Side-chain swaps in a nanobody modelled against an Acidobacteriota four helix bundle protein

The starting design was a nanobody (VHH) that sat with its CDR2 and CDR3 loops and part of its framework against two helices, and the adjoining loops, of a four helix bundle protein from Acidobacteriota. All structures and effects on binding described here were computed, not measured.

Target sequence: MAGKDMQDFRNLQVWQKAHELVLVVYDLTQDFPKEELFGLRHSLRRTCVDIPAYIAEGSGKASDSEFSRCIGSALGLANRLEYFVLLAFDLKLLSEPSNTKLSQSIVELKKRLNAFNRSLRT

Starting nanobody: EVQLVESGGGLVQPGGSLTLSCAASGFTISKFGMAWYRQAPGKKRELVAYINKSGLTFYMKSVKGRFTISRDNAKNSVYLQMNSLRAEDTAVYYCAAYRDSSPTDYWGQGTLVTVSS

The predicted pose of the binder on its target:
Amino acid sequence: MAGKDMQDFRNLQVWQKAHELVLVVYDLTQDFPKEELFGLRHSLRRTCVDIPAYIAEGSGKASDSEFSRCIGSALGLANRLEYFVLLAFDLKLLSEPSNTKLSQSIVELKKRLNAFNRSLRT
Amino acid sequence: EVQLVESGGGLVQPGGSLTLSCAASGFTISKFGMAWYRQAPGKKRELVAYINKSGLTFYMKSVKGRFTISRDNAKNSVYLQMNSLRAEDTAVYYCAAYRDSSPTDYWGQGTLVTVSS
């Protein structure tokens, strides 16, 4: 049964953390001004949603190598999200506490994604 | 006039507990995130804990599991329960109110917490 428990993405801790991050992003961007509806709010939400989406997609792949490529895409999106959070804070769209929460959540998720990806390559 | 008034600071032994309170007046906290910051002598002020208007919380690493932030919108107040206190928790603690996408933050005057045997 090695590898079978990883095919249900709901059982993956890395997916659970990514999904939780999506909920945090939606909560902390809900009061962005209307000018950002199709700007930075959209970019933040679109980027964060695709992180757990790539993890879920990868869990359905036939091989760990293909899964690892999907995890790499999720890592790239986590880095992009980190930039968008930095920008939102510099533009005064996020308060200091909101910025701290998001930034630390993203760093933690990146650590988990890297560890998970290493396990796929061994 | 907008005010945040902290209370509950004092001297406590290591391992002890304190509850800080922050009462707001001149505005309602229901539309604000509420935070506790602390500043020890010679150090930069640092975020200890916050709770946003939706109840989402954050704790700095060194206090997670020992401190609990809570809010009571009906009493227009926010609290910090501090357990298992250590000497390094000694600082002036400040209550702050934040709103994302707003230029205005409100700060209290601070309350001193001293953890010493």

Numbering runs sequentially along each chain, without an antibody scheme. The binder's CDR2 stretched from target Val24, Asp27, Leu28 and Asp31 across to Pro97, Thr100, Lys101 and Gln104 on the other helix. CDR3 followed the target segment from Leu93 to Ser98, while framework residues Tyr37 and Leu47 met target Glu96, Pro97 and Thr100. Each variant was made from, and compared with, the best design so far, called the baseline.

Variant 1 was Y50R/D100R/S102T. Binder Tyr50 had rested on target Pro97 and Lys101, Asp100 had hydrogen-bonded to target Ser95 and Ser98, and Ser102 had grazed target Lys92. Predicted binding was greatly reduced. No reliable pose emerged, but two long, positive side chains may have been poor substitutes for a packing ring and a hydrogen-bond acceptor.

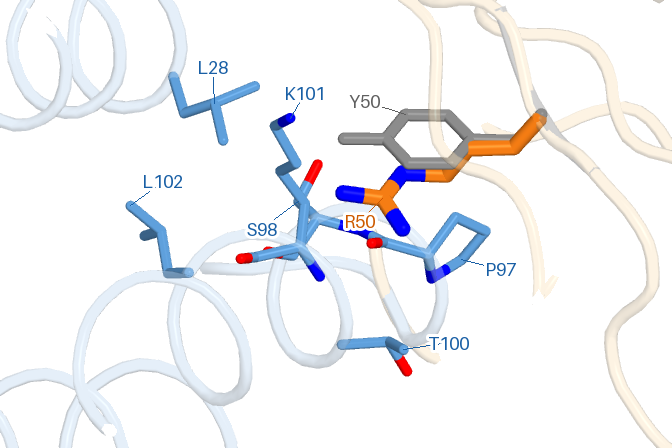
Y50R laid onto the earlier pose near target Pro97, Ser98 and Lys101, with the old side chain gray, the new one orange and target residues blue. Dashes in these pictures mark polar contacts in a single prediction; the text follows the consensus of the predictions, so the two can differ.

Variant 2, S101D, replaced a serine that hydrogen-bonded to the backbone of target Leu93. The calculation strongly disfavored it and could not place the binder with confidence. A carboxylate may have been repelled by backbone carbonyls or by nearby target Asp31.

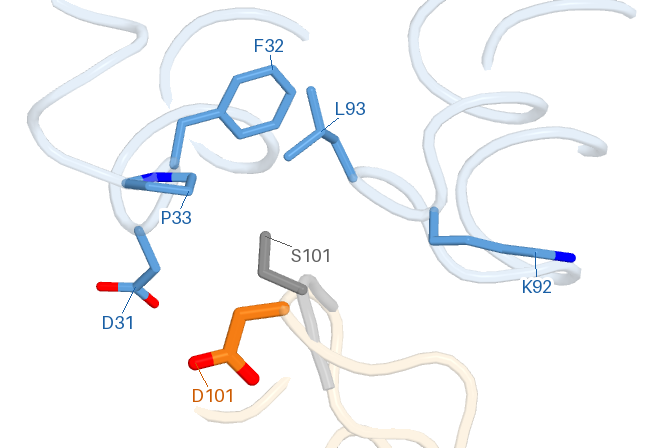
S101D beside target Asp31, Lys92 and Leu93.

In variant 3, Y50N/Y98R/S101N, the swaps removed two tyrosines lying against target Pro97 and the serine bonded to target Leu93. It came out far behind in the prediction, with no dependable pose. Stripping both rings from the proline was one plausible cause.

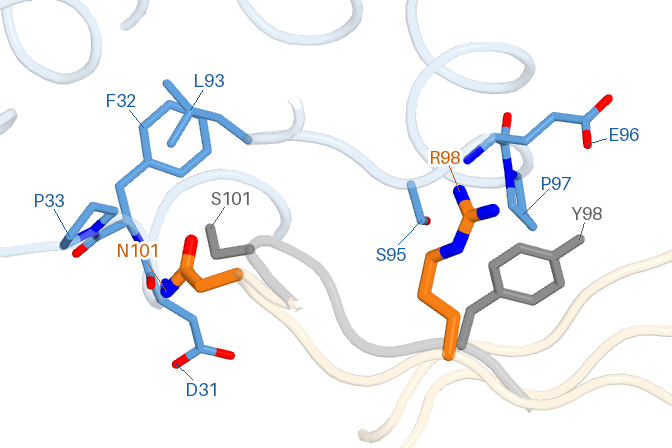
S101N and Y98R laid onto the earlier pose near target Leu93, Ser95 and Pro97.

Variant 4, Y50M/S101W, changed the tyrosine on target Pro97 and Lys101 and the serine at target Leu93. It was expected to be a much weaker binder. Its placement was uncertain, though tryptophan may have been too bulky for the space between the target's loops.

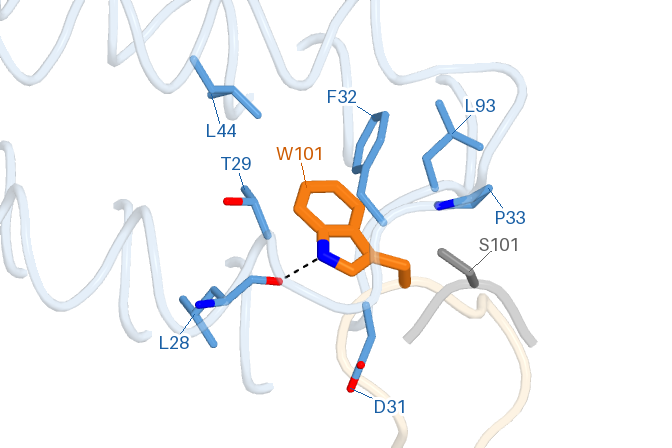
S101W among target Asp31, Phe32, Pro33 and Leu93.

Variant 5 carried S54H/L56W/D100T. Binder Ser54 had hydrogen-bonded to target Asp27, Leu56 had touched target Val24 and Leu28, and Asp100 had engaged target Ser95 and Ser98. The combination was expected to reduce affinity sharply. Without a trustworthy pose, crowding around CDR2 and loss of the aspartate's bonds both remained possible reasons.

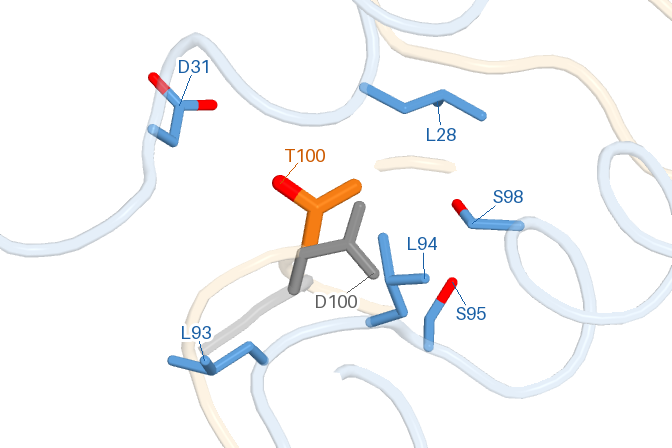
D100T near target Leu94, Ser95 and Ser98.

Variant 6, S54Q/D100L, again altered the partners of target Asp27 and of target Ser95 and Ser98. Predicted binding fell steeply, and no convincing complex formed. A leucine side chain cannot accept hydrogen bonds, which probably contributed, although the glutamine's part could not be separated.

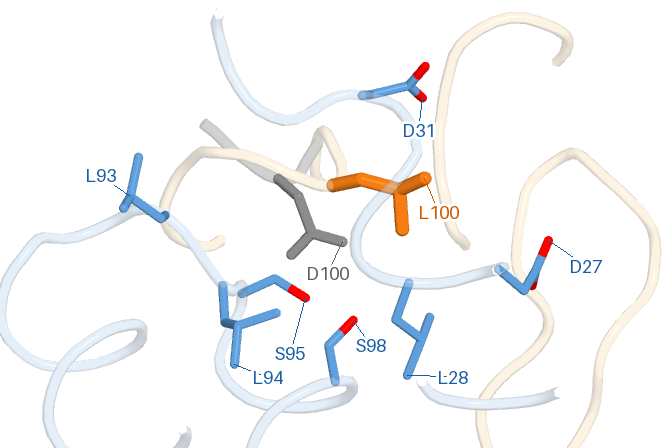
D100L near target Leu28, Ser95 and Ser98.

Variant 7 was F58Y/Y98F. Binder Phe58 had lain against target Thr100, Lys101 and Gln104, and binder Tyr98 against target Ser95 and Pro97. The pair was strongly favored by the calculation and became the baseline. Both rings kept their partners. Binder Tyr50 gained a hydrogen bond to target Ser98 while leaving target Lys101, and binder Ser101 gained a backbone-to-backbone bond with target Leu93. Adding one hydroxyl and removing another may have let the whole interface settle differently.

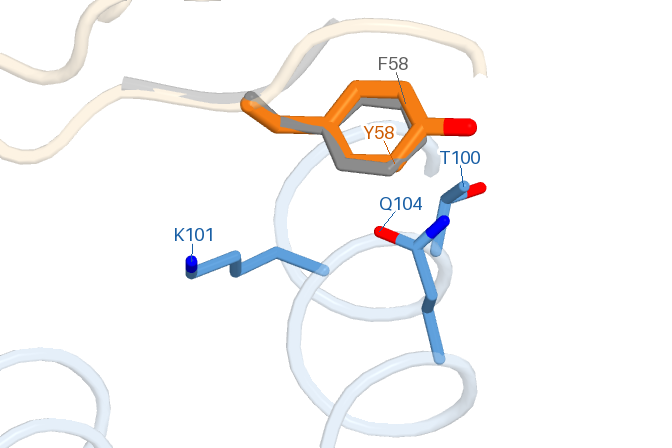
F58Y against target Thr100, Lys101 and Gln104.

Variant 8, F98A, removed the ring covering target Ser95 and Pro97. This swap was expected to reduce affinity greatly, and it left the pose uncertain. Aromatic faces stack well on proline, and a methyl group presumably could not replace that surface.

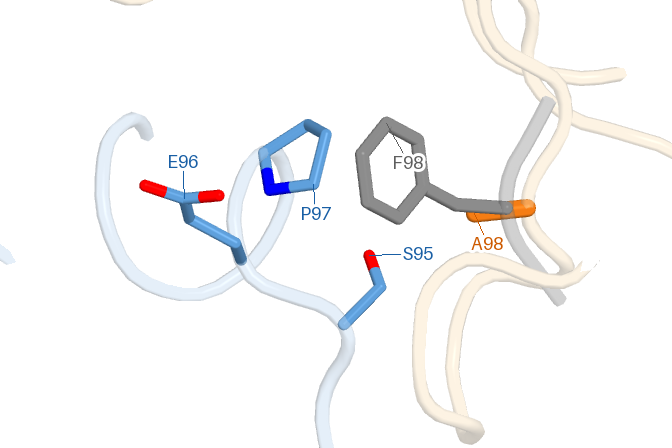
F98A beside target Ser95, Glu96 and Pro97.

Variant 9, K53S/Y58F/F98Y, restored the original rings and replaced a lysine that formed a salt bridge with target Asp31. The prediction put it far behind. The rings held their contacts, but binder Ser53 found no lasting partner, and binder Leu56 and Thr57 lost touch with target Lys101. Undoing the earlier gain and breaking the salt bridge could both have contributed.

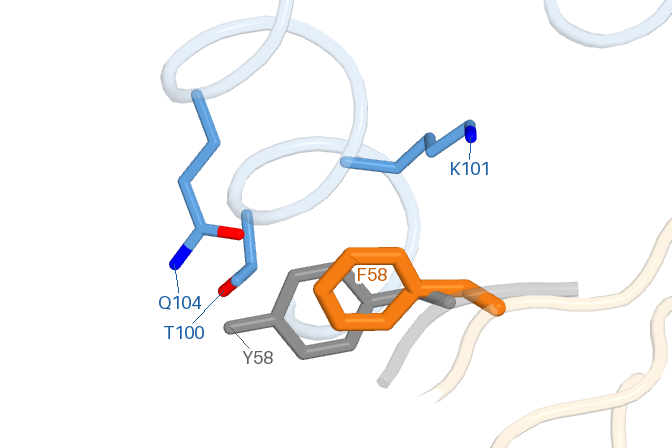
Y58F against target Thr100, Lys101 and Gln104.

Variant 10, Y58R, exchanged the ring lying along target Thr100, Lys101 and Gln104. Predicted binding was much reduced, with no credible pose. Arginine probably sacrificed flat packing while bringing a positive charge close to the target lysine.

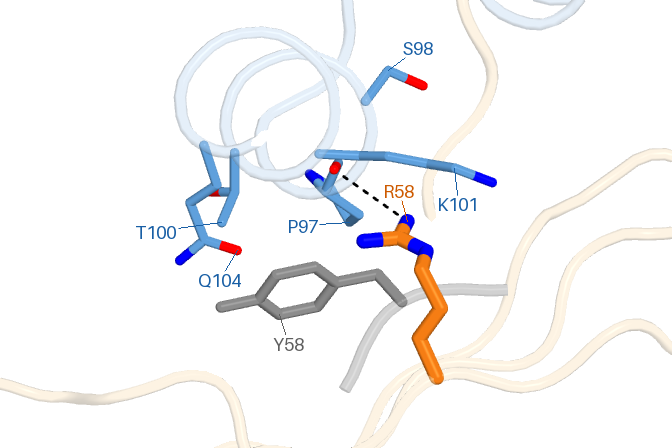
Y58R near target Thr100, Lys101 and Gln104.

Variant 11, N52T/F98Y, changed an asparagine hydrogen-bonded to target Asp27 and the phenylalanine on target Ser95 and Pro97. It was heavily disfavored by the calculation and could not be positioned reliably. Like variant 9, it returned a hydroxyl to binder position 98, a possible but unproven cause.

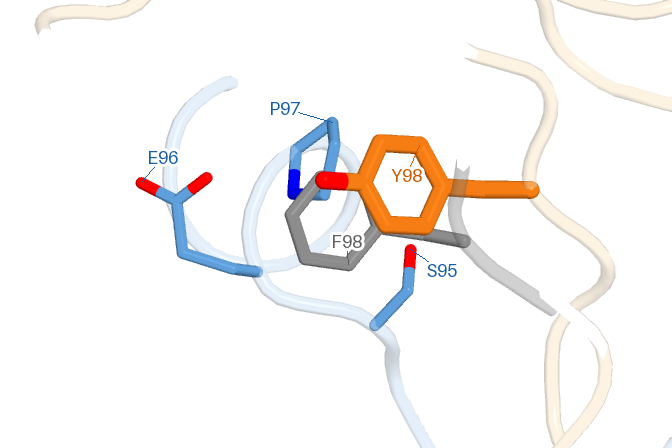
F98Y beside target Ser95, Glu96 and Pro97.

Variant 12 was S101G. In the baseline, this serine hydrogen-bonded to the backbone of target Asp31 and, through its own backbone, to that of target Leu93. Predicted binding improved, and the swap was carried forward. Glycine retained only the bond to target Leu93, so the contacts alone did not explain the gain. Its small size and flexibility may have eased the fit of CDR3.

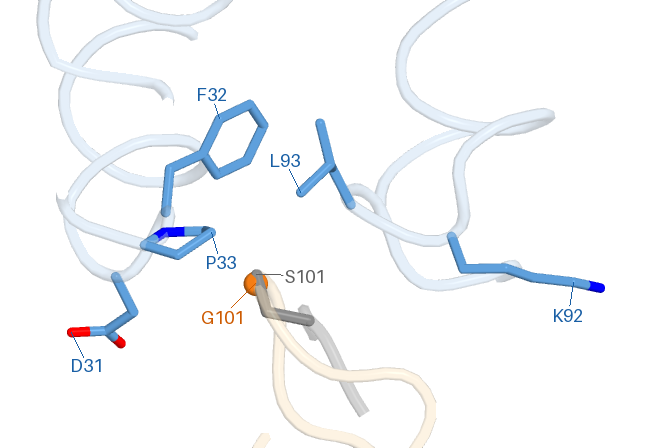
S101G near target Asp31, Pro33 and Leu93.

Variant 13 combined N52T/L56F/P103Q. Binder Asn52 had bonded to target Asp27, Leu56 had touched target Val24, Leu28 and Lys101, and Pro103 had leaned on target Lys92. It came out ahead in the prediction and became the baseline. Thr52 kept the hydrogen bond and added contact with target Leu28, Phe56 spread over target Glu20, Leu23 and Val24, and Gln103 stayed on target Lys92. Binder Ser54 also gained packing and a backbone hydrogen bond with target Asp27. Fuller coverage of this partly hydrophobic helix face was a likely reason, though no single swap could be credited.

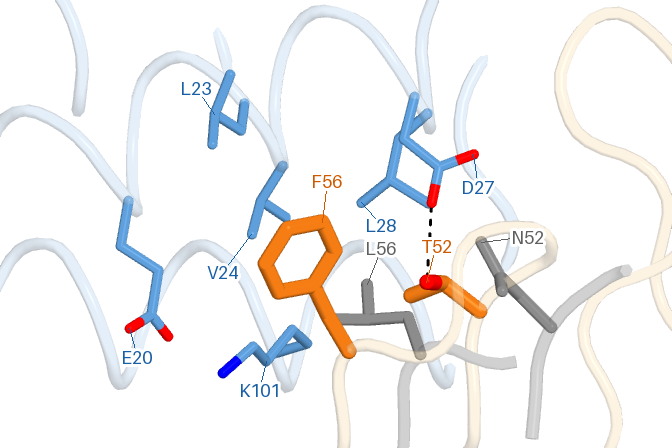
L56F and N52T along target Glu20, Leu23, Val24, Asp27 and Leu28.

Variant 14, T52S/Y58Q, altered the threonine at target Asp27 and Leu28 and the tyrosine on target Thr100, Lys101 and Gln104. A weaker binder was expected. Ser52 still bonded to target Asp27 but no longer reached Leu28, and Gln58 gained a hydrogen bond to target Gln104 but lost target Thr100. The new polar contact apparently did not repay the lost packing.

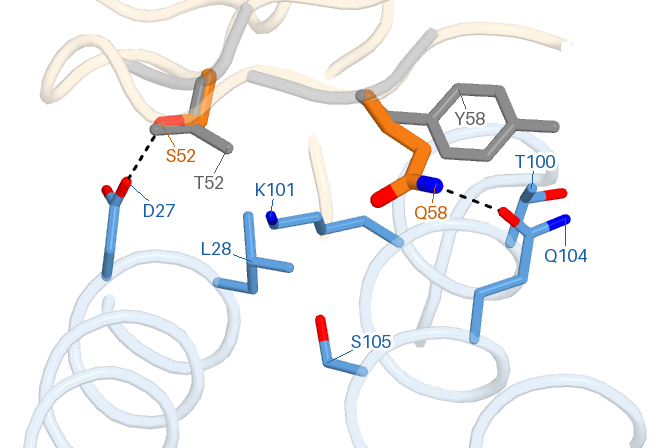
Y58Q and T52S with target Asp27, Leu28, Thr100, Lys101 and Gln104.

Variant 15, Y50G, deleted a side chain that touched target Pro97 and hydrogen-bonded to target Ser98. Predicted binding was reduced. Glycine made no stable contact, although binder Ala35 now met target Pro97 and binder Asp100 met target Leu94. These adjustments seemed to compensate only partly for the missing ring.

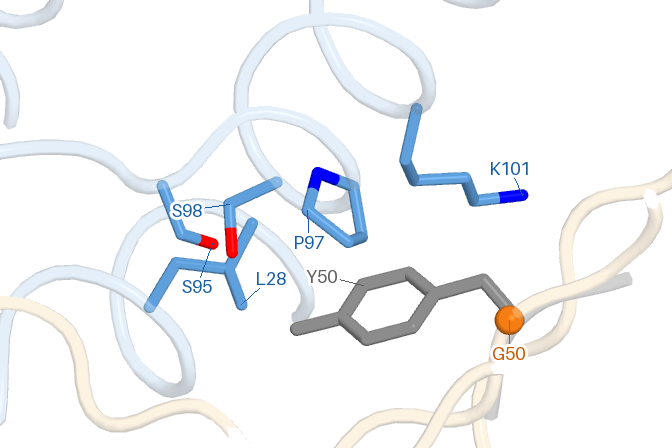
Y50G near target Pro97, Ser98 and Lys101.

Variant 16, T57Y, changed a residue whose backbone hydrogen-bonded to target Lys101. Predicted binding was essentially unchanged, and the baseline was retained. Tyrosine made the same backbone bond, suggesting that the side chain mattered little here.

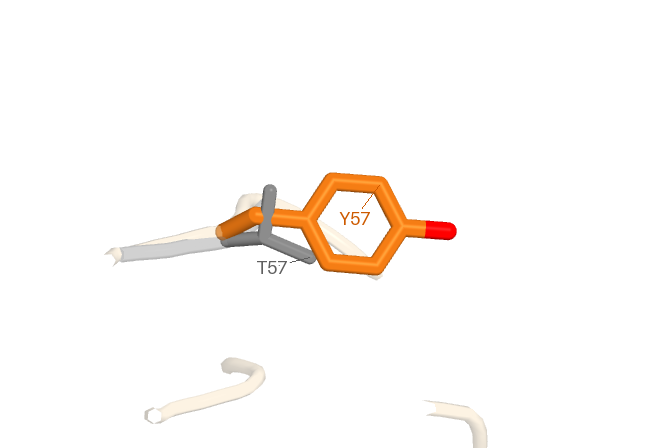
T57Y, with no target residue close enough to be drawn.

Variant 17, D100I, replaced the aspartate that hydrogen-bonded to target Ser98 and to both the backbone and side chain of target Ser95. The calculation disfavored it by a wide margin. Isoleucine lay against target Leu28 and Asp31 instead, and binder Arg99 lost its salt bridge to target Asp31. The aspartate had probably acted as a polar anchor at the start of the target helix, a role that hydrophobic contact could not fill.

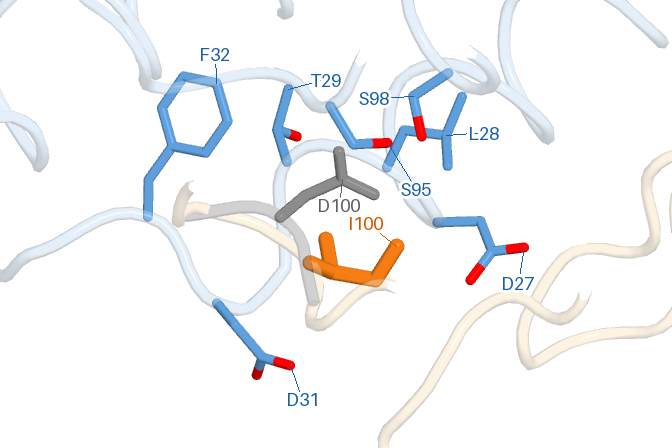
D100I among target Leu28, Asp31, Ser95 and Ser98.

Variant 18, F56M/Q103I, changed the ring on target Glu20, Leu23 and Val24 and the glutamine on target Lys92. It was expected to be a far weaker binder. Met56 touched target Leu23, Val24 and Asp27 but not Glu20, while Ile103 remained on target Lys92. Binder Tyr58 gained a hydrogen bond to target Gln104, but Ser54 lost its packing and backbone bond with target Asp27, and Arg99 its salt bridge with target Asp31. A looser hold on these acidic residues may have outweighed the new bond.

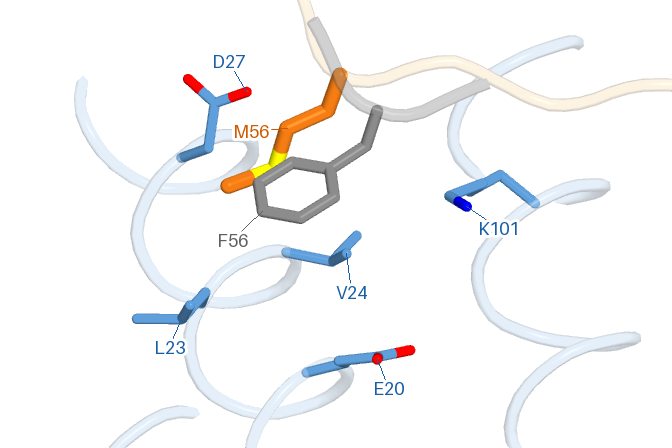
F56M beside target Glu20, Leu23, Val24 and Asp27.

Variant 19 was S54K/F56W/Y58F. Binder Ser54 had bonded to target Asp27, Phe56 had covered target Glu20, Leu23 and Val24, and Tyr58 had lain on target Thr100, Lys101 and Gln104. It came out about level in the prediction and was not adopted. Lys54 lost the side-chain hydrogen bond but kept the backbone one, Trp56 added contact with target Asp27, and Phe58 kept the tyrosine's partners. Retaining aromatic rings may have sufficed, or small gains and losses may have cancelled.

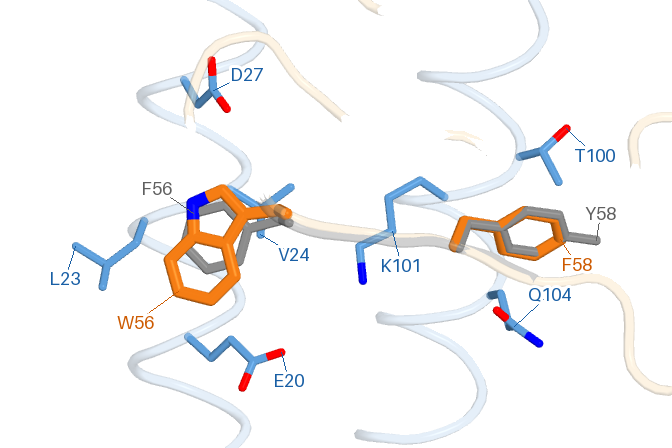
F56W and Y58F with target Glu20, Leu23, Val24, Asp27, Thr100, Lys101 and Gln104.

The best design overall was variant 13, which carried N52T/L56F/F58Y/Y98F/S101G/P103Q relative to the start. Its predicted binding was greatly improved over the starting design, and its interface was modelled with confidence.

Final nanobody: EVQLVESGGGLVQPGGSLTLSCAASGFTISKFGMAWYRQAPGKKRELVAYITKSGFTYYMKSVKGRFTISRDNAKNSVYLQMNSLRAEDTAVYYCAAFRDGSQTDYWGQGTLVTVSS

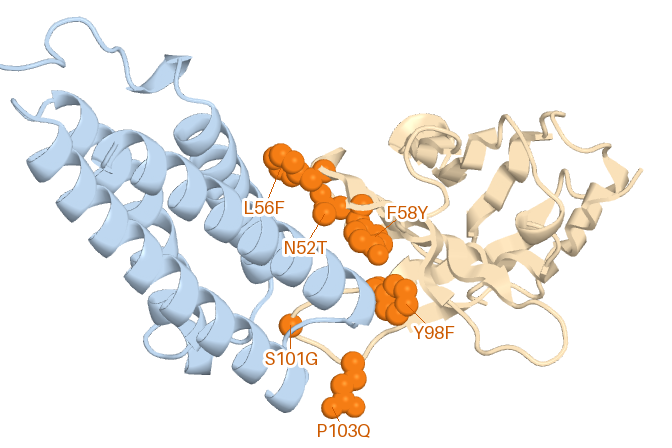
The final complex, with the target pale blue, the binder pale orange and side chains that differ from the start as orange spheres.

For this target, the predictions favored aromatic packing around a polar anchor. Single swaps gave the clearest support to binder Asp100, bonded to target Ser95 and Ser98, to binder Phe98 and Tyr50 on target Pro97, and to a ring at binder position 58 along target Thr100, Lys101 and Gln104. Glycine was preferred at binder position 101, where the backbone made the contact. Evidence from combined swaps was less certain, but it pointed to an aromatic residue at binder position 56 over target Leu23 and Val24, with Thr52 beside it at target Asp27 and Leu28, to phenylalanine over tyrosine at binder position 98, and to keeping the salt bridges from binder Lys53 and Arg99 to target Asp31. The predictions argued against removing the binder's rings at positions 50 and 98, and against arginine at 58, a hydrophobic side chain at 100 or a negative charge at 101.